How can an antibody grip a surface crowded with carboxylates, where hydrophobic side chains lie scattered among the charges? It has to cover the oily patches while offering partners to the acidic groups it takes out of water. That is the problem posed by this site on a large polyvalent protein associated domain-containing protein from Bacteroidales. All structures and outcomes here are computed, from comparisons of predicted interfaces, and none is measured.

Target sequence: MKTQEVQFGGNNYPCRVVESNEGEELLIGSITLLDALQPGSFNDENEGFASKEAERIYDEVFFFTDMANLRLTDVELVAELKKDNPEWFE

Starting antibody Fv: VH: QVQLQQSGAELVKPGASVKLSCTPSGFTVTSLHVQWVKQRPEQGLEWIGRIDAELGYKKYDPKFQGKATITADTSSNTAYLQLSSLTSEDTAVYYCASKSDFSIIGFALKYWGQGTTVTVSS VL: DIEMTQSPSSLGVSVGEKVTMSCKSSQNLLSPFTGKNLLAWYQQKPGQSPKLLIYWASKRASGVPDRFTGTGSGTDFTLTISSVKAEDLAVYYCQQYYRAPYTFGAGTKLELK

Co-folded model of the target and the binder:
């Protein structure tokens, strides 16, 4: 699975790239990028993100909400993505 | 496949509160971004808010701040919508909706519950 | 808030006709990070929950027939049904998910003549 760097806060974070059968690309967030985006605590009505840039990256770069899913191998990740997004792999 | 089972219809008086539930099957509530949508009779869809239960992150439409409270309980694997100080304008069908962790569609709503009808009558 | 304007409010068609409906946003929905238009289309049949048809303005959700096509970019979006079937009787909603609150259009009601 290829990777692409996401720039944030003057640093580069390699993220995995999923390609559709039609050549569309989606970035899959990494644990290190997620850690960089959320250095604070979250609450009901306010984001805990360091900046609005961090919040936007979180919302727009595909991140898993369960941290264990971010640790999946490439094979395991593709298998799970096929279950929920069959239109990408058909 | 995610199925979102919602609680049954509610008939309530003005000024009361109600707490609606949404229980996913096949996934944990922490692996979903549960969102809530209101639909008044013969009206369109209104987005209420969402919860990211693992991170504790919530967003509300400002129109519903103070009216709606979205929570999740990991021990019961259930998301909740609480509506307070009910008026006739709160009479509606309330949907929970979500994506799963592995849905790459962003915050578009792939899975919808069956809806819960709340009727506020005097 | 991003306002979503759908037109027409209702549309009468015969089976087999091509249908086009519009959705306009008050702000650009094109993500600078992914290059995707963060707009979805939903179908709601009478007595049913909404069903996702299109995401990213143009990508069909799983199980959605080829006759449904989303097009457009930025602020102007179109849903097209190439050959209407009787089962397509529904209200169609667009929704932006670029920035919370994720607002819906008022809907376009498709009626068979």
């Amino acid at each position: 699975m290829k990777t692409q760097e996401v720039q944030f806060g003057g640093n580069n974070y390699p993220c995995r790239v999923v390609e559709s059968n039609e050549g569309e690309e989606l970035l899959i967030g990494s644990i290190t990028l997620l850690d960089a985006l959320q250095p604070g605590s979250f609450n009901d009505e306010n984001e805990g993100f360091a900046s609005k840039e961090a919040e936007r990256i979180y919302d727009e770069v595909f991140f898993f909400t369960d941290m264990a899913n971010l640790r999946l191998t490439d094979v395991e990740l593709v298998a799970e993505l096929k279950k929920d997004n069959p239109e990408w792999f058909e | 496949q995610v199925q979102l089972q919602q609680s049954g219809a509610e008939l309530v008086k003005p000024g009361a509160s109600v707490k609606l539930s949404c229980t996913p099957s096949g996934f944990t509530v922490t692996s979903l971004h549960v969102q809530w949508v209101k639909q008044r009779p013969e009206q369109g869809l209104e987005w209420i808010g969402r919860i990211d239960a693992e991170l504790g992150y919530k967003k509300y439409d400002p129109k519903f701040q103070g009216k709606a409270t979205i929570t999740a309980d990991t021990s019961s694997n259930t998301a909740y919508l609480q509506l307070s100080s009910l008026t006739s304008e709160d009479t509606a069908v309330y949907y929970c909706a979500s994506k799963s962790d592995f849905s790459i569609i962003g915050f578009a709503l792939k899975y919808w519950g069956q809806g819960t009808t709340v009727t506020v009558s005097s | 808030d991003i306002e979503m304007t759908q037109s027409p409010s209702s549309l009468g068609v015969s089976v087999g006709e091509k249908v086009t409906m519009s959705c306009k946003s008050s702000q650009n929905l094109l993500s600078p990070f992914t290059g995707k238009n963060l707009l979805a289309w939903y179908q709601q049949k009478p007595g049913q929950s909404p069903k996702l048809l299109i995401y990213w303005a143009s990508k069909r959700a799983s199980g959605v027939p080829d006759r449904f096509t989303g097009t457009g970019s930025g602020t102007d979006f179109t849903l097209t049904i190439s050959s209407v079937k009787a089962e397509d009787l529904a209200v169609y909603y667009c929704q932006q998910y670029y920035r919370a609150p994720y607002t819906f259009g008022a809907g376009t009601k498709l009626e068979l003549k």

Numbering runs sequentially along each chain, without an antibody numbering scheme. At the start, heavy-chain CDR-H3 lies against target Phe64, Leu81 and Trp88, CDR-H2 meets target Phe42 and Tyr58, and light-chain CDR-L1 gathers around target Glu60. Each step makes one or more replacements in the parent sequence, the best design so far, and is compared with it.

What happens when heavy-chain H33T puts a smaller polar residue in CDR-H1?

Result: The replacement is predicted to be harmless, with no clear gain, so the parent sequence stays. Heavy-chain His33 rests against target Thr65, which threonine only grazes. The packing of this ring therefore seems dispensable.

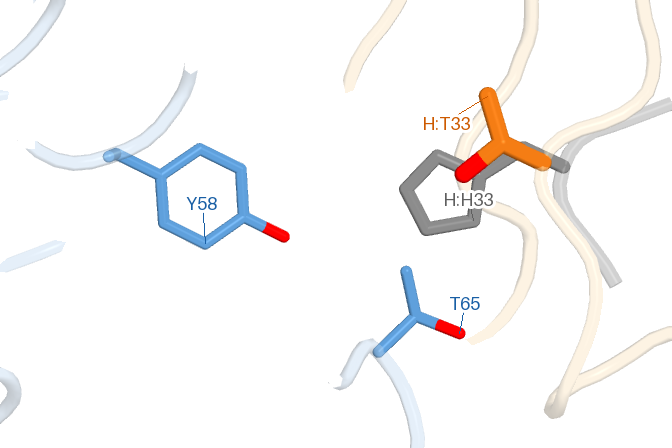
Heavy-chain H33T, with the old side chain gray, the new one orange, and target Tyr58 and Thr65 blue. In every panel, a dashed line is a polar contact in that particular model; the description keeps to bonds found in a majority of the models.

How does the antibody fare with heavy-chain A53P + light-chain F33L?

Result: It is predicted to bind more tightly and becomes the parent sequence. Heavy-chain position 53, in CDR-H2, has no stable target contact before or after. In CDR-L1, light-chain Leu33 keeps the phenylalanine's contacts with target Ile57 and Glu60 and adds Leu27. Elsewhere, hydrogen bonds form to target Thr65 and Glu25 while those to Asp84 and Trp88 disappear. Leucine may fit better, or proline may stiffen its loop, but their contributions cannot be separated.

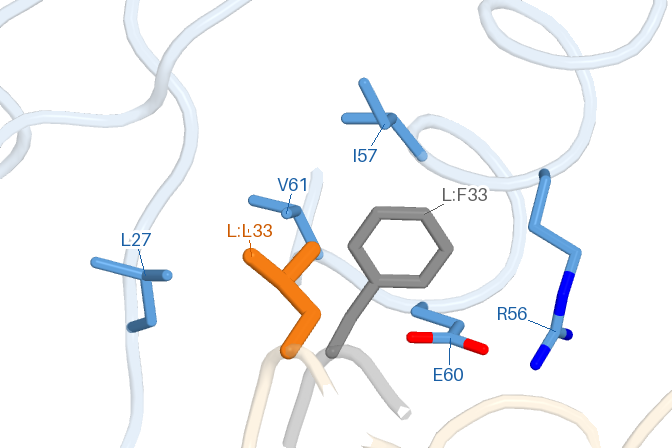
Light-chain F33L with target Leu27, Ile57 and Glu60.

What comes of altering charges on both chains with heavy-chain E54L + light-chain R99E?

Result: Predicted binding is about the same, and neither replacement is kept. Heavy-chain Leu54 removes a negative charge near target Asp66 and lies against target Tyr58, Thr65 and Met67. In CDR-L3, light-chain Glu99 forms salt bridges with target Lys52 and Arg56, where arginine has no lasting contact. Both changes look attractive, so the contacts do not explain the lack of gain.

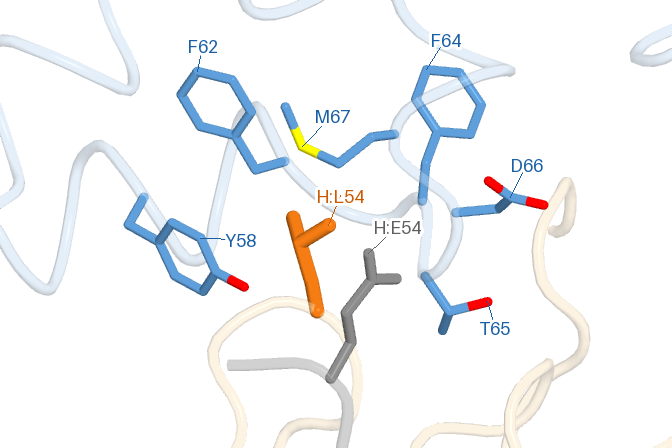
Heavy-chain E54L with target Tyr58, Thr65, Asp66 and Met67.

What does light-chain S31H do in CDR-L1?

Result: This variant is expected to be a far weaker binder and is dropped. Light-chain Ser31 donates a hydrogen bond to target Glu60. With histidine, the complex cannot be modelled reliably, so its contacts are unknown. One possibility is that the ring does not fit where the small hydroxyl does.

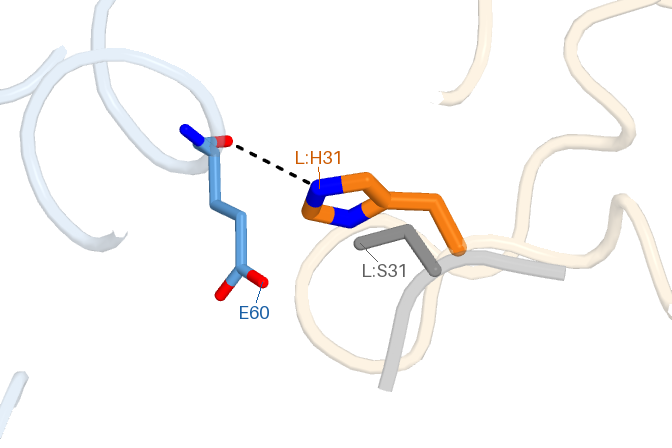
Light-chain S31H with target Glu60.

And if light-chain L38F places an aromatic ring farther along that loop?

Result: The replacement is predicted to boost binding and joins the parent sequence. Like leucine, light-chain Phe38 leans on target Glu60. Light-chain Tyr98 shifts from target Arg56 to Glu60, and heavy-chain His33 and Ser100 gain hydrogen bonds to target Thr65 and Asp84, although heavy-chain Ser31 loses its own. The broad ring may fill the space beside the glutamate more snugly.

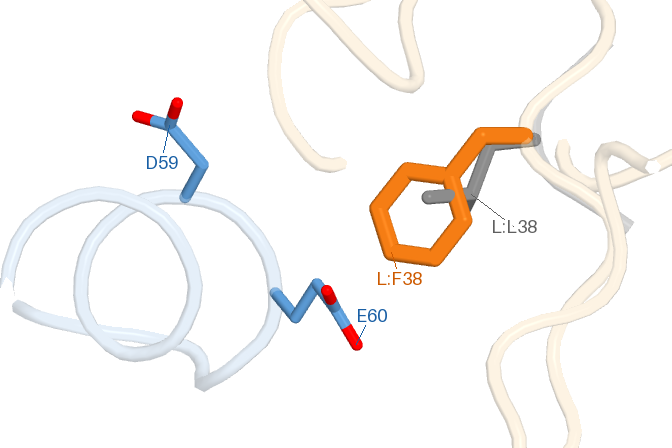
Light-chain L38F with target Asp59 and Glu60.

What follows when light-chain T34H enlarges another CDR-L1 residue?

Result: It is expected to reduce affinity, so threonine stays. Light-chain Thr34 touches target Glu60, while histidine also reaches target Leu26 and hydrogen-bonds to the backbone of Leu27 and Glu60. Contacts elsewhere are traded: a salt bridge to target Glu24 appears, but hydrogen bonds to target Gln4, Glu25 and Thr65 vanish. Making room for the ring may cost more than it returns.

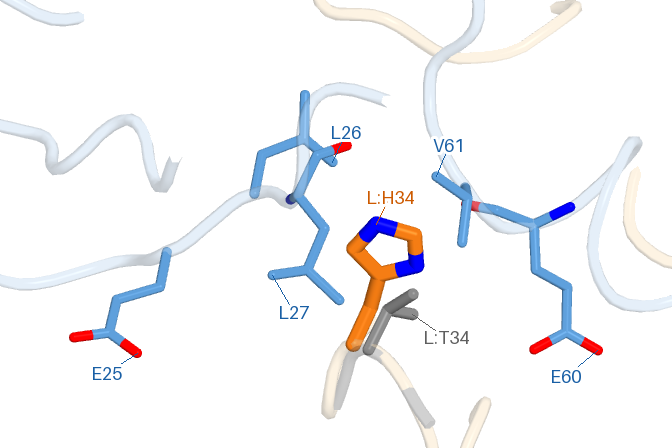
Light-chain T34H with target Leu26, Leu27 and Glu60.

How does light-chain W56L, in CDR-L2, affect the interface?

Result: The antibody is predicted to bind more weakly, and the parent sequence stands. Light-chain Trp56 spans target Leu26 and Trp88, whereas leucine reaches only the latter. Light-chain Tyr55 gains packing against target Trp88, but this apparently cannot replace the wide indole surface.

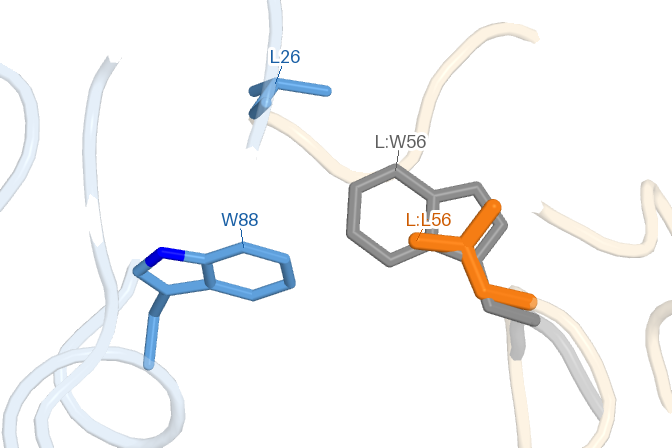
Light-chain W56L with target Leu26 and Trp88.

What about light-chain R60H in the same loop?

Result: Expected affinity is essentially unchanged, and the replacement is not adopted. Light-chain Arg60 only brushes target Glu87, and histidine finds no regular partner. Even against an acidic target, a positive charge this peripheral seems to matter little.

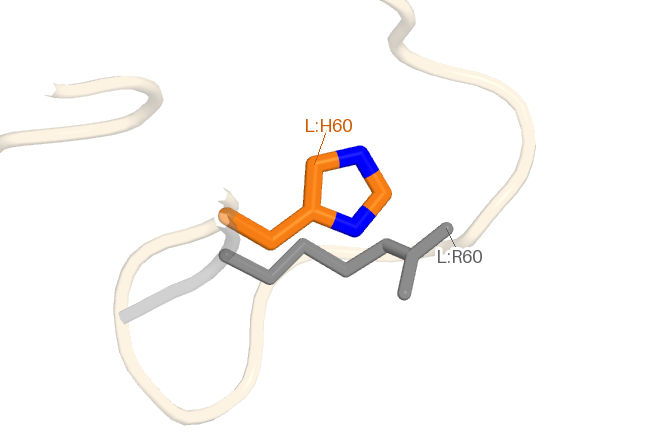
Light-chain R60H, with no target residue near enough to be drawn.

What if heavy-chain L55S + S103Y shrinks a side chain in CDR-H2 and enlarges one in CDR-H3?

Result: Together they are predicted to be harmless but no help, so the parent sequence remains. Heavy-chain Ser55 keeps leucine's contact with target Phe42 and loses Tyr58. Heavy-chain Tyr103 settles against target Asp84 and Asn85, which serine hardly reaches, while heavy-chain Ser100 loses its hydrogen bond to that aspartate. A loss and a gain may cancel, or both may be small.

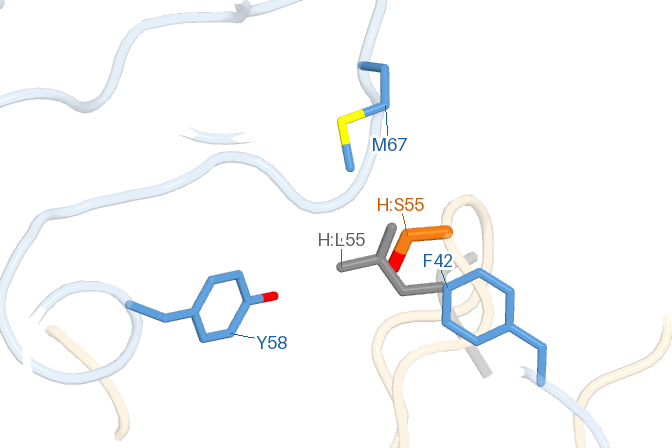
Heavy-chain L55S with target Phe42, Tyr58 and Met67.

What is the effect of bringing a positive charge near target Glu60 with light-chain T34R?

Result: This is predicted to diminish binding and is set aside. Light-chain Arg34 extends beyond target Glu60 to Leu26, Leu27, Val61 and Phe63, and it bonds to the target backbone without forming a salt bridge. As with histidine here, hydrogen bonds to target Gln4 and Thr65 are lost. Both variants suggest that a large residue at this position unsettles the surrounding fit.

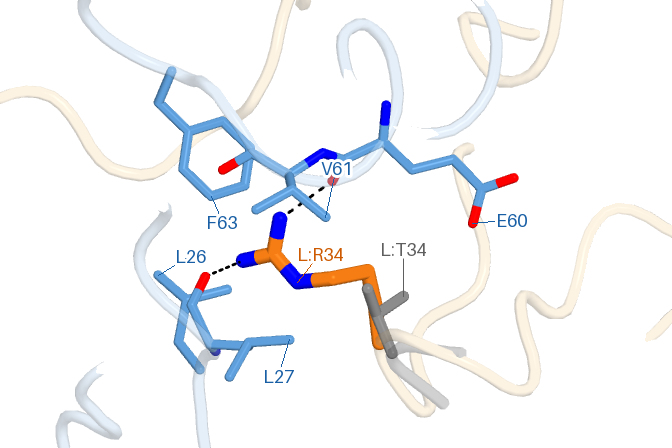
Light-chain T34R with target Leu26, Leu27, Glu60, Val61 and Phe63.

How does light-chain S31R + S62G compare with the parent sequence?

Result: The pair is predicted to be harmful and is not kept. Light-chain Arg31 lies against target Glu60 but lacks serine's hydrogen bond, and light-chain Leu33 and Thr34 bond to that glutamate instead. Light-chain position 62 only skims the target as either serine or glycine. The earlier histidine result casts suspicion on light-chain position 31, though this step does not isolate it.

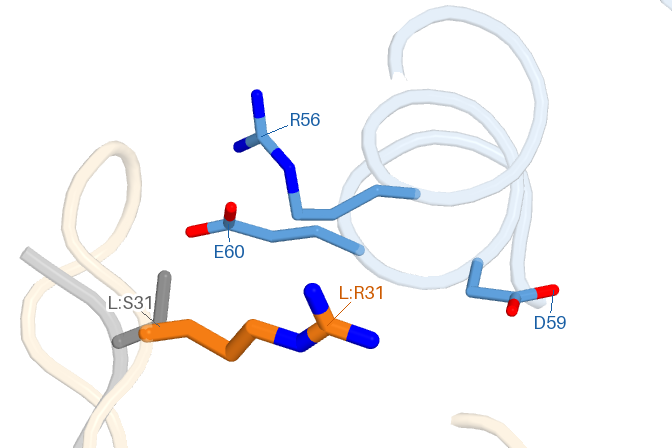
Light-chain S31R with target Arg56, Asp59 and Glu60.

What happens when heavy-chain S103E adds a carboxylate to CDR-H3?

Result: It is expected to enhance affinity greatly, and the variant becomes the parent sequence. Heavy-chain Glu103, like serine, makes only glancing contact with target Asp84 and Asn85. Elsewhere, light-chain Lys36 gains packing against target Leu26 and light-chain Tyr55 bonds to target Trp88, while heavy-chain Ser100 loses its bond to target Asp84. These contacts do not explain so large a gain, especially for an acid placed near another acid.

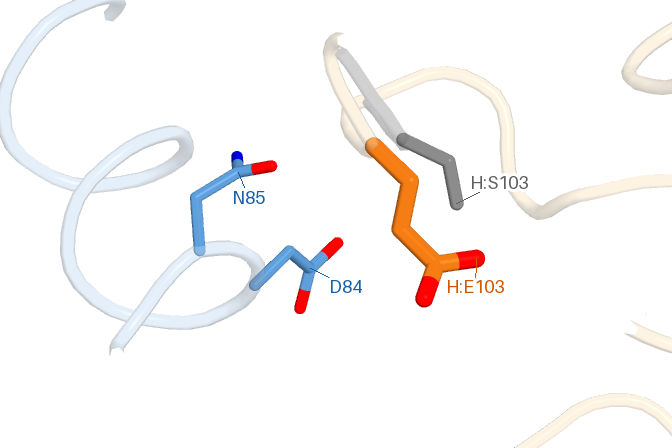
Heavy-chain S103E with target Asp84 and Asn85.

What does heavy-chain G106S do nearby in that loop?

Result: The variant is expected to be a weaker binder, so glycine stays. Heavy-chain Gly106 has no persistent target contact, and serine just reaches target Asp59 and Phe62. Light-chain Tyr102 gains a hydrogen bond to that aspartate, but light-chain Lys36 and Lys59 lose contacts. Glycine may allow a loop shape or a closeness that serine disturbs.

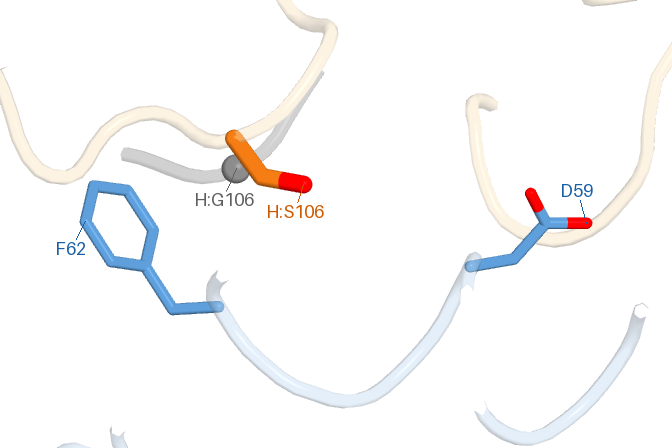
Heavy-chain G106S with target Asp59 and Phe62.

What comes of heavy-chain P53Y + light-chain R99K?

Result: The combination is predicted to diminish binding and is discarded. In the current parent sequence, heavy-chain Pro53 grazes target Thr65, and light-chain Arg99 forms a salt bridge with target Glu60 while lying against target Arg56 despite their like charges. Neither new residue holds a contact. Lysine keeps the charge but may lack the reach of arginine, although either replacement could be responsible.

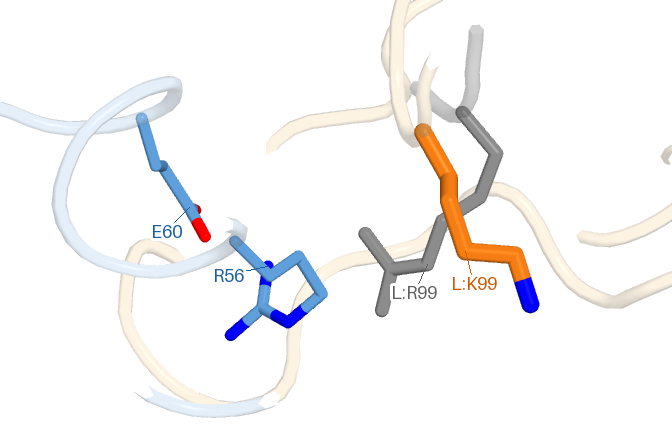
Light-chain R99K with target Arg56 and Glu60.

How does the interface respond to heavy-chain Y57R + I104G?

Result: This antibody is predicted to bind far more weakly, and the parent sequence is retained. Heavy-chain Tyr57 nestles among target Phe42, Phe49 and Tyr58 and hydrogen-bonds to Glu55; arginine exchanges all this for a bond to target Gln38. Heavy-chain Gly104 preserves the backbone bond to target Asn85 but gives up isoleucine's packing against Leu26, Asn85 and Trp88. Uncovering both hydrophobic patches is the likely cause, with the share of each unknown.

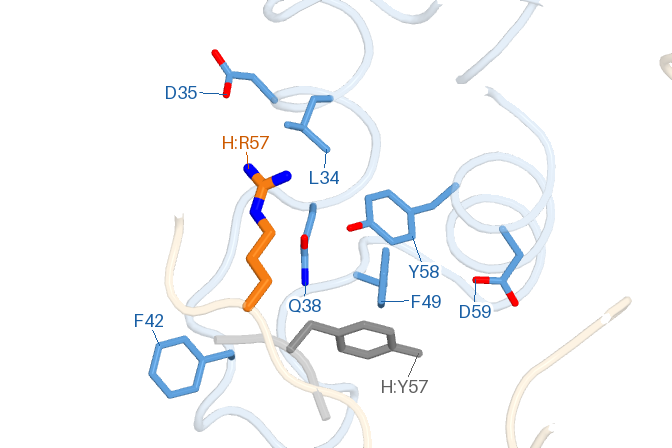
Heavy-chain Y57R with target Gln38, Phe42, Phe49 and Tyr58.

What does light-chain R99E do on its own?

Result: The charge reversal is expected to reduce affinity, so arginine stays. The salt bridge to target Glu60 goes, and light-chain Glu99 does not recover the bridges to target Lys52 and Arg56 seen when it accompanies heavy-chain E54L in an earlier parent sequence. A contact modelled in one background need not carry over to another.

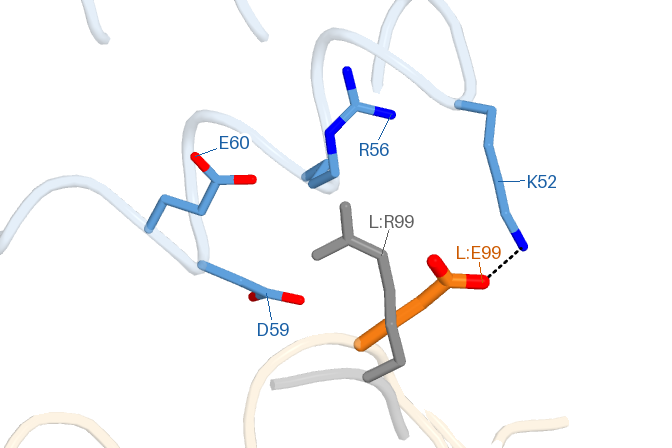
Light-chain R99E with target Lys52, Arg56 and Glu60.

And if heavy-chain D101P puts a rigid residue into CDR-H3?

Result: Proline is predicted to be harmful and is not adopted. Heavy-chain Asp101 rests against target Phe64 and Thr65, hydrogen-bonding to the backbone of Thr65 and Asp66 and the side chains of Thr65 and Asn69. Proline offers no such bonds and scarcely meets target Phe64 and Asn69. The aspartate probably suits this spot because the target presents a cluster of hydrogen-bond donors.

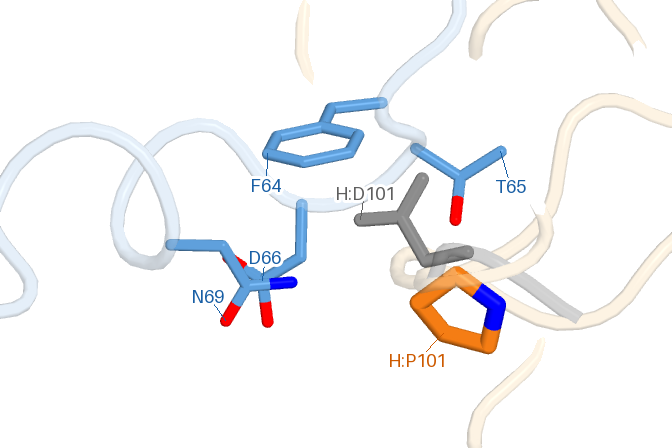
Heavy-chain D101P with target Phe64, Thr65, Asp66 and Asn69.

The best design overall carries heavy-chain A53P + S103E and light-chain F33L + L38F. It is predicted to bind far more tightly than the starting antibody, and its interface is modelled with confidence.

Final sequence: VH: QVQLQQSGAELVKPGASVKLSCTPSGFTVTSLHVQWVKQRPEQGLEWIGRIDPELGYKKYDPKFQGKATITADTSSNTAYLQLSSLTSEDTAVYYCASKSDFEIIGFALKYWGQGTTVTVSS VL: DIEMTQSPSSLGVSVGEKVTMSCKSSQNLLSPLTGKNFLAWYQQKPGQSPKLLIYWASKRASGVPDRFTGTGSGTDFTLTISSVKAEDLAVYYCQQYYRAPYTFGAGTKLELK

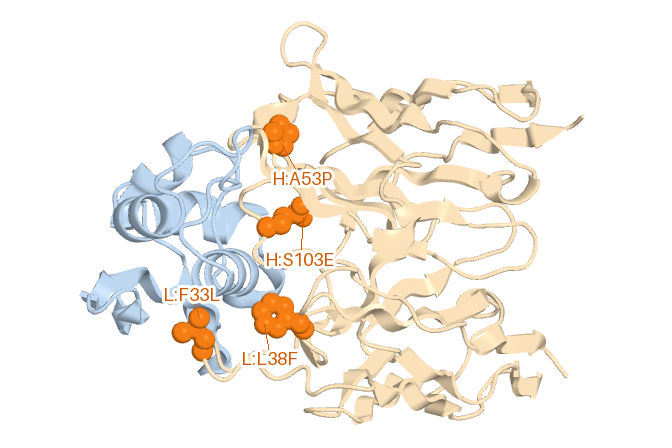
The whole final complex, with the target pale blue, the antibody pale orange, and side chains that differ from the start as orange spheres.

So what does this target want from a binder? The predictions favor substantial hydrophobic side chains over its oily patches: heavy-chain Tyr57 against target Phe42 and Phe49, and heavy-chain Ile104 and light-chain Trp56 around target Leu26 and Trp88. Heavy-chain Phe102 sits among target Phe64, Leu72, Leu77 and Leu81 and looks central, although no step tests it. Polar groups anchor the surroundings, with heavy-chain Asp101 accepting hydrogen bonds around target Thr65. Heavy-chain Arg50, heavy-chain Lys59 and light-chain Lys59 pair with target Asp59, Glu55 and Glu24, respectively.

Around target Glu60, the predictions favor small hydroxyl residues at light-chain positions 31 and 34, phenylalanine at 38 and arginine at 99. They also favor light-chain Leu33 together with heavy-chain Pro53, glycine at heavy-chain position 106 and, strongly but without a clear structural reason, glutamate at heavy-chain position 103. They argue against enlarging those small residues, stripping away hydrophobic cover, or adding positive charge simply because the target is acidic.